The surface this antibody covers is a patch of helices joined by loops, on a protein annotated as an XRE family transcriptional regulator from Gammaproteobacteria. XRE proteins are typically DNA-binding regulators built around a helix-turn-helix fold. The patch is mostly polar, with acidic and basic side chains close together and a few greasy ones between them. The binder is an antibody Fv, a heavy and a light variable domain. Every structure and every outcome below was computed, so each effect on binding is a prediction, not a measurement.

Target sequence: MNDREATRELGQAIARRRKEKGLTQAQVAEFMGIEKETVSRIENGAISPTLQRLKQFAEILDCSLSDLFRTEDDRSVALSQDLTEAIRSLSPEEQELVLHFVNEVVRVLNAKGRDQLEDELNREDRSG

Starting antibody, heavy chain then light chain: VH: DVQLKQSGPGLVQPSQSLSITCTVSGFSLTDHYVHWVRQSPGKGLEWLGVIRDENKTNYNAAFISRLTISKDNSKSQVFFKMNSLQANDTGIYYCGRPSGDVGLSYWGQGTSVTVSS VL: DIQMTQTTSSLSASLGDRVTISCRASQDVLGILNWYQQKPDGTVKLLIYYANQLASGVPSRFSGSGSGTDYSLTISNLEQEDIATYFCQQRYNLRLTFGGGTKLEIK

Modelled complex:
């Protein structure tokens, strides 16, 4: 990933999180003490924010610095980290119980999707 | 080139008002904030306020009751008015503009203000 | 407001010396800390931004360091033109507070 592409993706992540928090660019600019135009240029990828400003964005947007670099492909990594933190205080036996429930839910959901696909394939064969 | 040029009186009598005009060139006031800072013998550099997008302003709490900052985007002018000046308001008053996310990179030449006792 | 403290108000040094000016913030400013030079004629110039980045045209004998609440400006190989007052400034938020300044004089 080249620098220009990374800057664009970073700006898009900042804009997405800002909108999720219900904040305007002007409000973020006020919190950070920078110009609204600077926030706009960061979000559209025209300039790259410094590490120091990224830390402020993370503070304002109530997320981790790593959340700002996360792509859709990295969503499963974020979920794993959240799950790990949520169960950290549990005993090993309790953690295994949680994992068992997660696996059972996933198995049921996968079977549901497979049944829908099988129904679609059977319909096409009949029309055939 | 970015320039900020200041005008205004150098000698002010106690209880009178100070008015300074900062005339800018090389950029649009719709795109950039203008800050005001003063330097006084006893306090060094002191931030006074800022005018932002859509004429929004923020003031140093110590000055909010007597300071007004305004602008005219079409004339490229920022107006600084401070009422009820006293001897301890003597100093050099500056307008300044940020450069991206770097800091106040562009400063006016300063307006030396003396409040006679 | 974030208080910026420069405990040394004046400093005397000889040409060629290495001098260090300290600045402390009342809270973590995440390294968003600038240094300004005010010449005797009143001219103000940005020297350092983000604690350690040299502004355009600033000689490499100037350097900055620090993090969190503690910051410093160092001038190596002091020159006559460095006679000035040096101010730290936080730019963590819109209310740009400055330190009280450190006046540098050449012996």
């Amino acid at each position: 990933m080249n620098d220009r592409e990374a800057t664009r993706e970073l700006g898009q992540a900042i804009a997405r999180r800002r909108k999720e928090k219900g904040l305007t660019q002007a409000q973020v600019a006020e919190f950070m003490g920078i110009e609204k135009e600077t926030v706009s240029r960061i979000e559209n990828g025209a300039i790259s924010p410094t590490l120091q400003r990224l830390k402020q964005f993370a503070e304002i947007l109530d997320c981790s610095l790593s959340d700002l670099f996360r792509t859709e492909d990295d969503r499963s990594v974020a979920l794993s980290q959240d799950l790990t933190e949520a169960i950290r205080s549990l005993s090993p036996e309790e953690q295994e119980l949680v994992l068992h429930f997660v696996n059972e839910v996933v198995r049921v959901l996968n079977a549901k999707g497979r049944d829908q696909l099988e129904d679609e394939l059977n319909r096409e064969d009949r029309s055939g | 080139d970015v320039q900020l040029k200041q005008s205004g009186p150098g000698l002010v009598q106690p209880s009178q008002s100070l008015s300074i005009t900062c005339t800018v060139s090389g950029f649009s006031l719709t795109d950039h904030y203008v800050h005001w800072v003063r330097q006084s013998p006893g306090k060094g550099l002191e931030w006074l306020g800022v005018i932002r997008d859509e004429n929004k302003t923020n003031y140093n709490a110590a000055f909010i009751s007597r300071l007004t900052i305004s602008k005219d985007n079409s004339k490229s002018q920022v107006f600084f008015k401070m009422n009820s000046l006293q001897a301890n308001d003597t100093g050099i008053y500056y307008c300044g503009r940020p450069s991206g996310d770097v800091g106040l990179s562009y400063w006016g030449q300063g307006t030396s203000v003396t409040v006679s006792s | 407001d974030i208080q910026m403290t420069q405990t040394t108000s004046s400093l005397s040094a000889s040409l060629g010396d290495r001098v260090t000016i300290s600045c402390r913030a009342s809270q973590d400013v995440l390294g968003i800390l600038n240094w300004y030079q005010q010449k005797p004629d009143g001219t103000v110039k940005l020297l350092i931004y983000y604690a350690n980045q040299l502004a355009s045209g600033v000689p490499s004998r100037f350097s900055g360091s620090g993090s969190g609440t503690d910051y410093s400006l160092t001038i190596s190989n002091l020159e006559q033109e460095d006679i000035a007052t040096y101010f730290c400034q936080q730019r963590y938020n819109l209310r740009l507070t400055f330190g009280g300044g450190t006046k540098l004089e050449i012996k």

Antibody residues carry the prefix H: or L: and are numbered straight along each chain; residues without a prefix belong to the target. In the starting model, the heavy chain covered Glu30, Glu35 and Lys36. H:Arg52 formed a salt bridge with Glu30, and H:His32 and H:Tyr33 hydrogen-bonded to Glu35. The light chain lay over Thr50, Gln52, Arg53, Gln56 and Glu59, while L:Leu94 reached across to Glu30 and Gly33. H:Asp101 formed a salt bridge with Arg53, near L:Arg91, which carries the same charge as that target residue.

The first step tried H:p.Thr30Ser, in the first heavy-chain loop. It was predicted to be tolerated, scoring about level with the start, which was kept. Neither threonine nor serine had a steady contact with the target, which probably explains the small effect. H:Asp53 did lose its contact with Lys36, with no visible cost here.

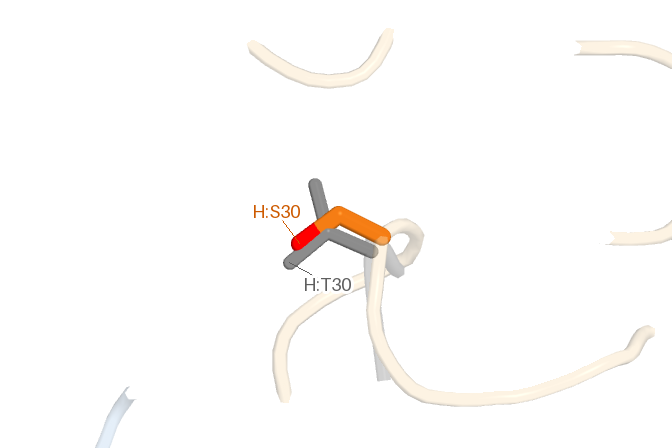
H:p.Thr30Ser, with the old side chain in gray and the new one in orange; no target residue, which would be blue, is close enough to be drawn. Dashes in these pictures mark polar contacts in a single prediction; the text counts only contacts that most of the models share.

The next step paired two substitutions, H:p.Pro98Phe/L:p.Asn93Met. The pair was a poorer predicted binder than the start, so neither was carried forward. H:Pro98 had rested against Glu35; the phenylalanine made only slight contact with Gly33, Ile34 and Glu35. At L:93, both asparagine and methionine grazed Phe31, Met32 and Gly33. H:Asp53 again lost Lys36. The modest contacts of the larger side chains may not have repaid the change, but the pair cannot say which substitution was at fault.

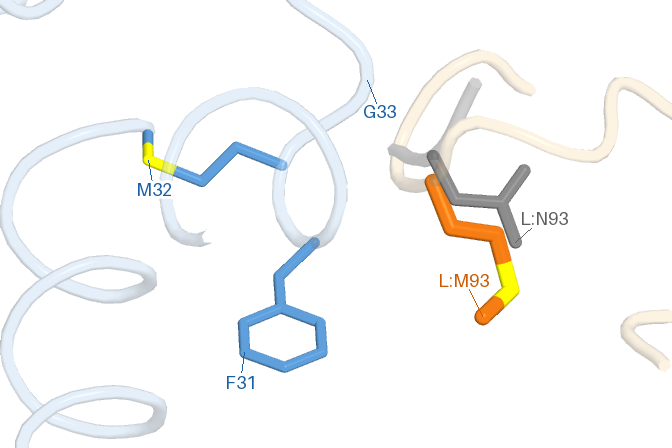
L:p.Asn93Met beside Phe31, Met32 and Gly33 of the target.

L:p.Leu94Arg changed the third light-chain loop. It was predicted to be strongly damaging, and the start stayed in place. The leucine had lain against Glu30 and Gly33. With arginine, the model no longer gave a trustworthy placement of the antibody, so no new contacts can be read from it. A long, charged side chain probably suited this spot poorly, even with the acidic Glu30 close by.

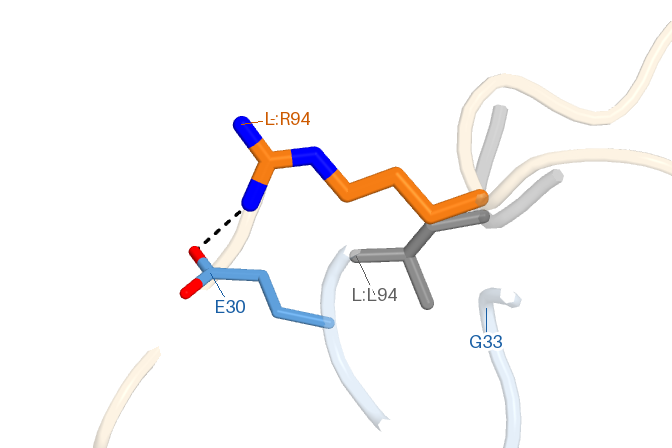
L:p.Leu94Arg beside Glu30 and Gly33 of the target.

Then came L:p.Gly31Ile, in the first light-chain loop. It came out behind the start in the prediction and was dropped. Glycine had no steady contact, whereas isoleucine lay against Gln52. Meanwhile, neighboring L:Ile32 lost its contact with Gln56, and L:Tyr92 lost its hydrogen bond to Glu59. The added bulk may have cost more at its neighbors than it gained.

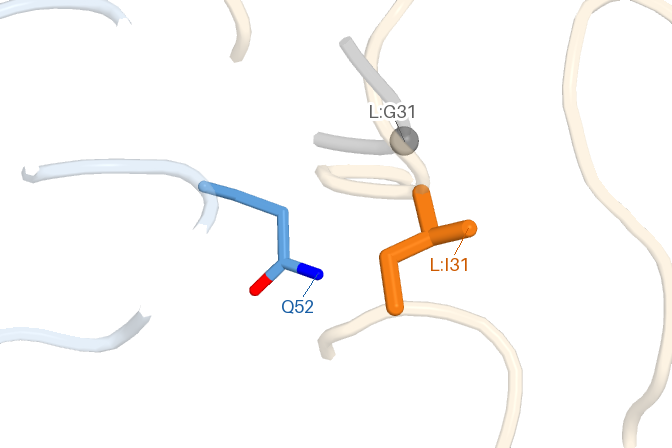
L:p.Gly31Ile beside Gln52 of the target.

H:p.Asp53Tyr put an aromatic ring in the second heavy-chain loop. Its predicted affinity decreased sharply, and the start remained the best design so far. H:Asp53 had sat against Lys36, a pairing of opposite charges that tyrosine cannot offer. The antibody's position could not be modelled with confidence afterwards, so the loss of charge and the extra size are both only plausible reasons.

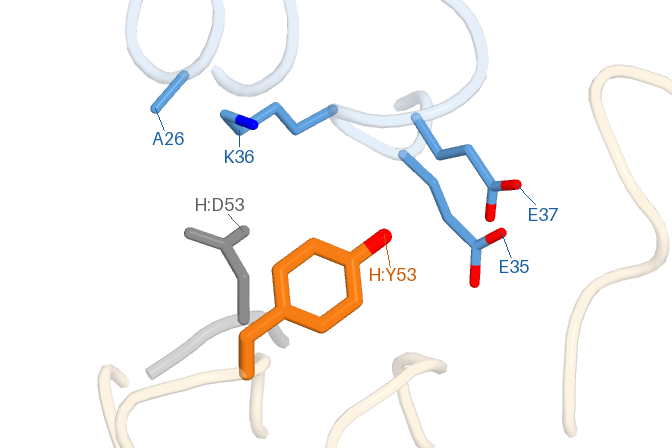
H:p.Asp53Tyr beside Ala26, Glu35, Lys36 and Glu37 of the target.

The following step returned to the third light-chain loop with L:p.Leu94Ile. This was a better predicted binder than the start, and it became the best design so far. Isoleucine is as greasy as leucine and about the same size. It kept the contact with Gly33, but the one with Glu30 was no longer seen. The listed contacts therefore do not explain the gain.

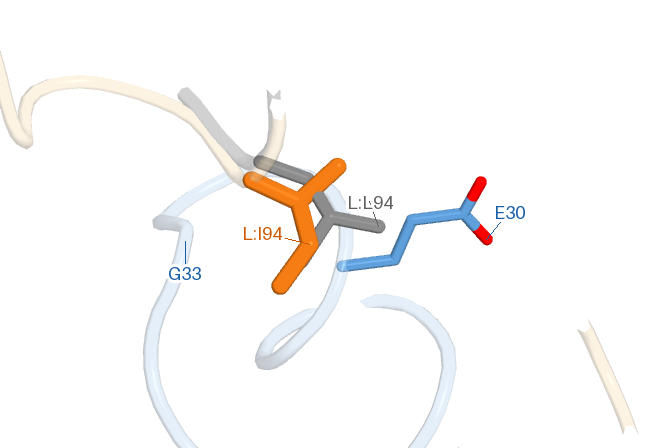
L:p.Leu94Ile beside Glu30 and Gly33 of the target, with the old binder laid onto the new pose.

On that new background, H:p.Asn58His/L:p.Ile32Val were tried together. The pair scored below the best design so far and was set aside. H:Asn58 had hydrogen-bonded to Glu30; histidine only lay against it. L:Ile32 had touched Gln52, Arg53 and Gln56, while the smaller valine kept Gln52 alone. L:Leu30 also lost Gln56. New contacts from H:Arg52 to the backbone of Ala26 and from L:Tyr50 to Arg53 did not make up the difference. Lost contact on both chains may be the cause, but the two substitutions were not separated.

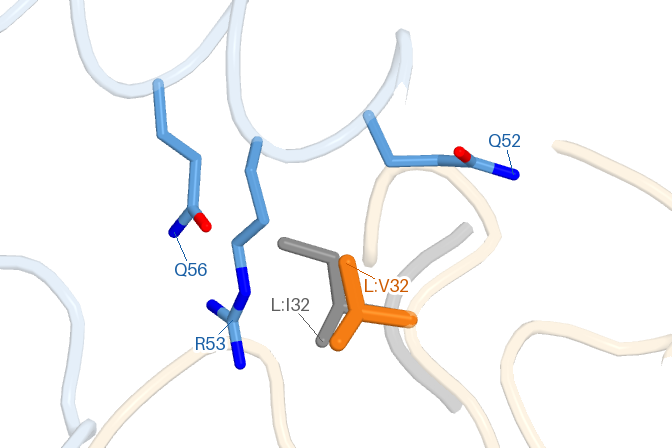
L:p.Ile32Val beside Gln52, Arg53 and Gln56 of the target.

H:p.Asp101Asn removed a charge from the third heavy-chain loop. It was predicted to be severely damaging, and the L:Ile94 design was retained. H:Asp101 had formed a salt bridge with Arg53; the neutral asparagine made only slight contacts with Ile34, Thr38, Ile42, Ile47 and Arg53. L:Tyr50 gained contact with Arg53 but lost its hydrogen bond to Thr50. Losing the negative charge probably hurt here, where L:Arg91 still placed a second positive charge near Arg53.

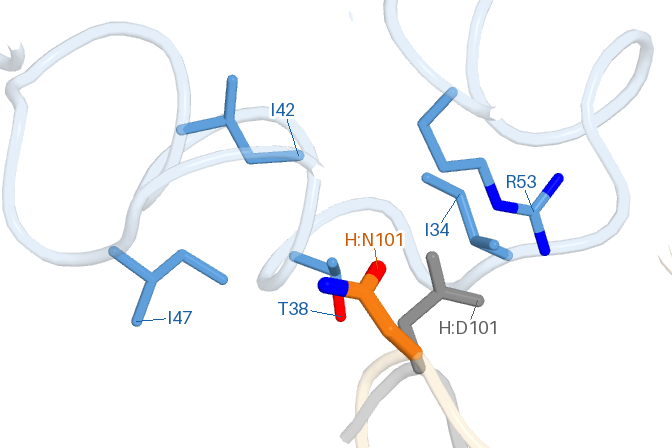
H:p.Asp101Asn beside Ile34, Thr38, Ile42, Ile47 and Arg53 of the target.

Two substitutions came next, H:p.Tyr33Phe/L:p.Arg91Met. Together they came out behind in the prediction, and neither was kept. Phenylalanine held on to Glu35 and added Ile34, but without tyrosine's hydroxyl it lost the hydrogen bond to the backbone of Lys36. Methionine removed the like charge near Arg53 while preserving the backbone hydrogen bond to it. L:Tyr50 lost its bond to Thr50. The missing hydroxyl is a plausible cost, though the pair leaves the blame unassigned.

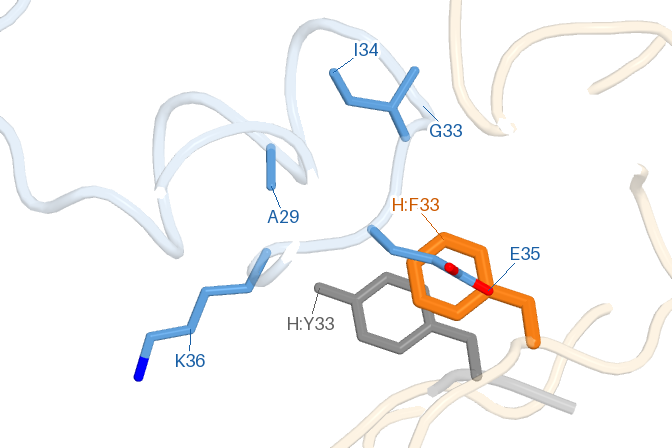
H:p.Tyr33Phe beside Ala29, Gly33, Ile34, Glu35 and Lys36 of the target.

H:p.Tyr33Pro was then tested alone. Its predicted affinity decreased, so tyrosine stayed. The hydrogen bonds to Glu35 and to the backbone of Lys36 disappeared, leaving proline with only a slight touch on Glu35. Proline has neither an aromatic ring nor a hydroxyl, which probably left this part of the epitope poorly served.

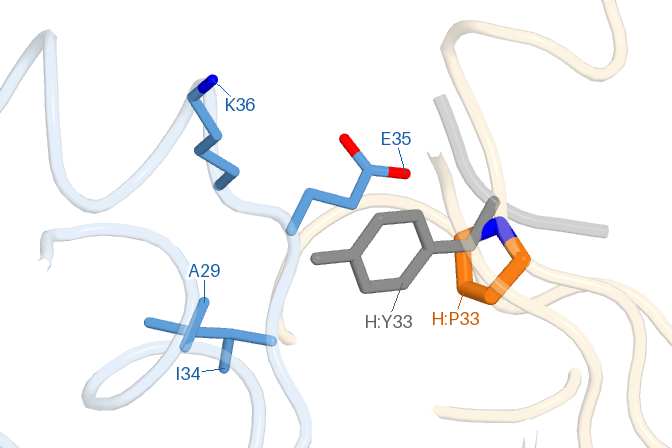
H:p.Tyr33Pro beside Ala29, Ile34, Glu35 and Lys36 of the target.

At the same position, H:p.Tyr33Lys offered a positive charge. It too was a poorer predicted binder, and the best design so far did not change. Lysine formed a salt bridge with Glu35, but tyrosine's contacts were gone and H:His32 lost its own hold on Glu35. L:Leu30 gained Glu59 and L:Tyr92 gained Phe31. One attractive charge pair apparently could not replace what the tyrosine and its neighbor had supplied.

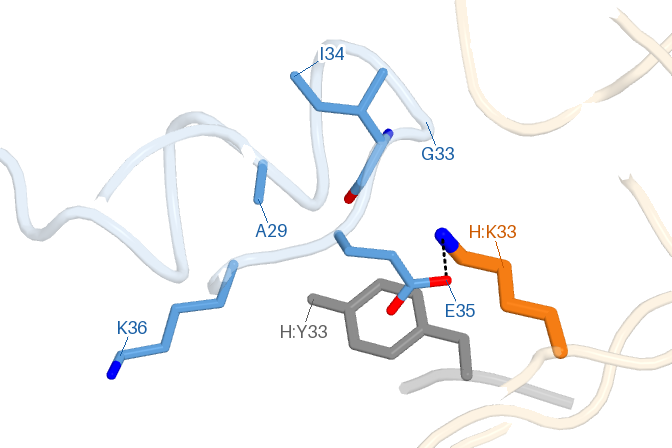
H:p.Tyr33Lys beside Ala29, Gly33, Ile34, Glu35 and Lys36 of the target.

L:p.Tyr50Thr shortened a side chain in the second light-chain loop. The result scored below the best design so far and was not adopted. Threonine still lay against the target's Thr50 and Gln52, but tyrosine's hydrogen bonds to Thr50 and Arg53 were lost. H:Asp101 moved from its salt bridge with Arg53 to a hydrogen bond with the backbone of Thr50, and H:Asn58 lost Glu30. The smaller side chain probably could not reach as much of the surface.

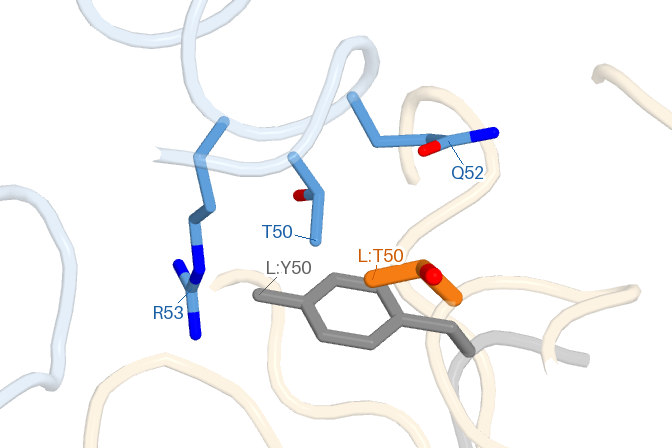
L:p.Tyr50Thr beside Thr50, Gln52 and Arg53 of the target.

The next step combined L:p.Gln53Arg/L:p.Arg91Asn. The pair came out ahead in the prediction, and both substitutions were carried forward with L:Ile94. L:Arg53 made only slight contact with Thr50 and Gln52, where glutamine had made none that lasted. L:Asn91 kept the backbone hydrogen bond to Arg53, removed the like charge beside it, and added a side-chain hydrogen bond to the backbone of Gly33. The salt bridge from H:Asp101 to Arg53 was lost all the same. Relief of charge repulsion at L:91 is a reasonable inference, but the two substitutions were never tested apart.

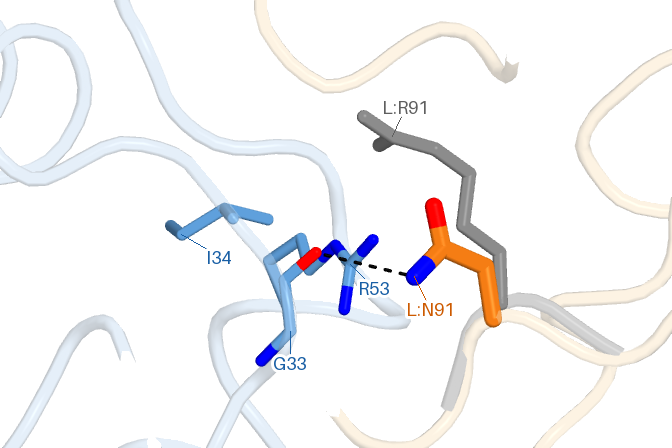
L:p.Arg91Asn beside Gly33, Ile34 and Arg53 of the target.

H:p.Asp101Ser revisited the third heavy-chain loop on this background. It was predicted to be tolerated, about level with the best design so far, which kept its aspartate. H:Asp101 now made only slight contacts with Ile34, Thr38, Thr50 and Arg53. Serine lay against Arg53 and hydrogen-bonded to it through its own backbone. With no salt bridge left to lose, and L:Arg91 gone, the negative charge may have mattered less than before.

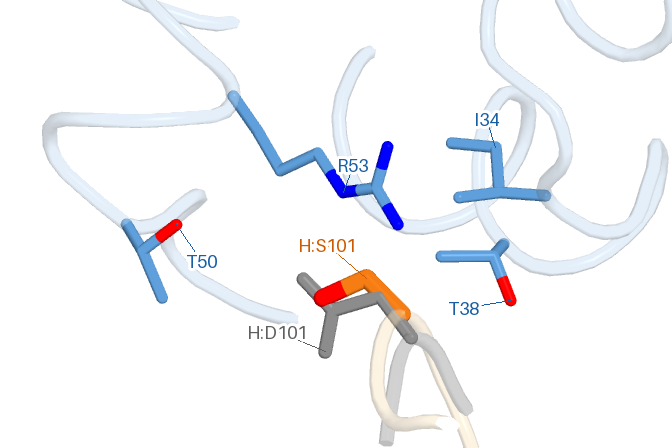
H:p.Asp101Ser beside Ile34, Thr38, Thr50 and Arg53 of the target.

H:p.Pro98Phe then returned, this time alone. It was predicted to be advantageous and joined the best design so far. Proline had touched Glu35; phenylalanine lay against both Ile34 and Glu35. H:Gly100 gained backbone hydrogen bonds with Glu35, and H:Asp101 gained contact with Ile34. The larger aromatic surface probably helped beside Ile34. Its earlier failure came with L:p.Asn93Met and on a different background, so either could account for the contrast.

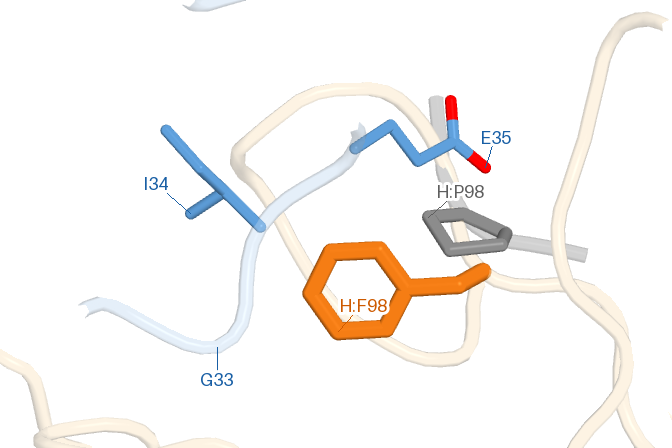
H:p.Pro98Phe beside Gly33, Ile34 and Glu35 of the target.

H:p.Arg52Trp exchanged a charge for a large aromatic side chain. It was a poorer predicted binder than the best design so far, so arginine was kept. Tryptophan still lay against Glu30 but could not form the salt bridge, and H:Asp53 lost Lys36. The missing positive charge opposite Glu30 is the likeliest reason.

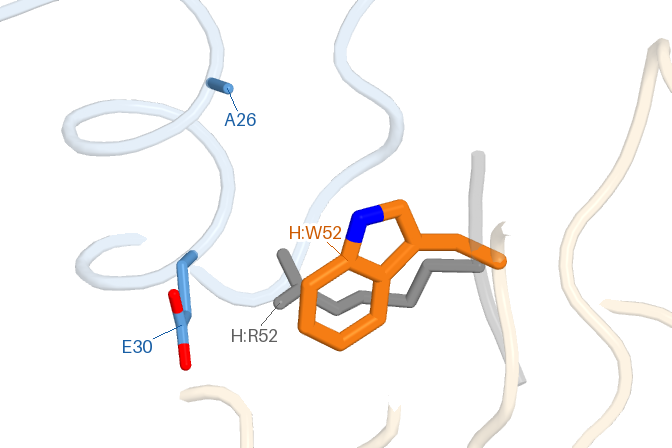
H:p.Arg52Trp beside Ala26 and Glu30 of the target.

The overall best design therefore carried H:p.Pro98Phe/L:p.Gln53Arg/L:p.Arg91Asn/L:p.Leu94Ile, and was predicted to bind far better than the start.

Final antibody, heavy chain then light chain: VH: DVQLKQSGPGLVQPSQSLSITCTVSGFSLTDHYVHWVRQSPGKGLEWLGVIRDENKTNYNAAFISRLTISKDNSKSQVFFKMNSLQANDTGIYYCGRFSGDVGLSYWGQGTSVTVSS VL: DIQMTQTTSSLSASLGDRVTISCRASQDVLGILNWYQQKPDGTVKLLIYYANRLASGVPSRFSGSGSGTDYSLTISNLEQEDIATYFCQQNYNIRLTFGGGTKLEIK

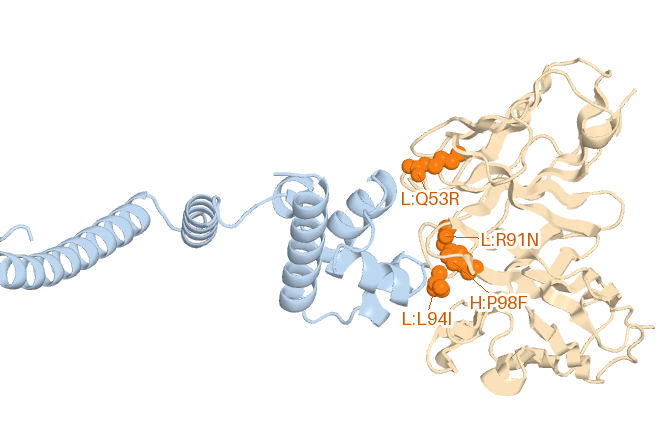
The whole final complex, with the target in pale blue, the binder in pale orange, and the side chains that differ from the start as orange spheres.

What this target wants, as far as the predictions go, is a binder that matches its charges and fills its few greasy spots. They favor a positive side chain at H:52 facing Glu30, and tyrosine at H:33 for Glu35 and Lys36, where proline and lysine each fell short alone and phenylalanine did so in a pair. They favor aspartate over tyrosine at H:53, near Lys36, and phenylalanine at H:98 against Ile34 and Glu35, at least on the later background.

On the light chain, they favor a compact, greasy residue at L:94, isoleucine over leucine and never arginine, and tyrosine rather than threonine at L:50. Small, polar asparagine at L:91 looks promising near Arg53, though its benefit was seen only together with L:Arg53. Keeping isoleucine at L:32 and asparagine at H:58 is sensible but less certain, since they were changed together. H:101 depends on its surroundings: losing the negative charge was costly while L:Arg91 was present, and serine was tolerated once it was gone. The things to avoid are bulk at L:31, a long charged side chain at L:94, and trading the charge at H:52 or H:53 for an aromatic ring.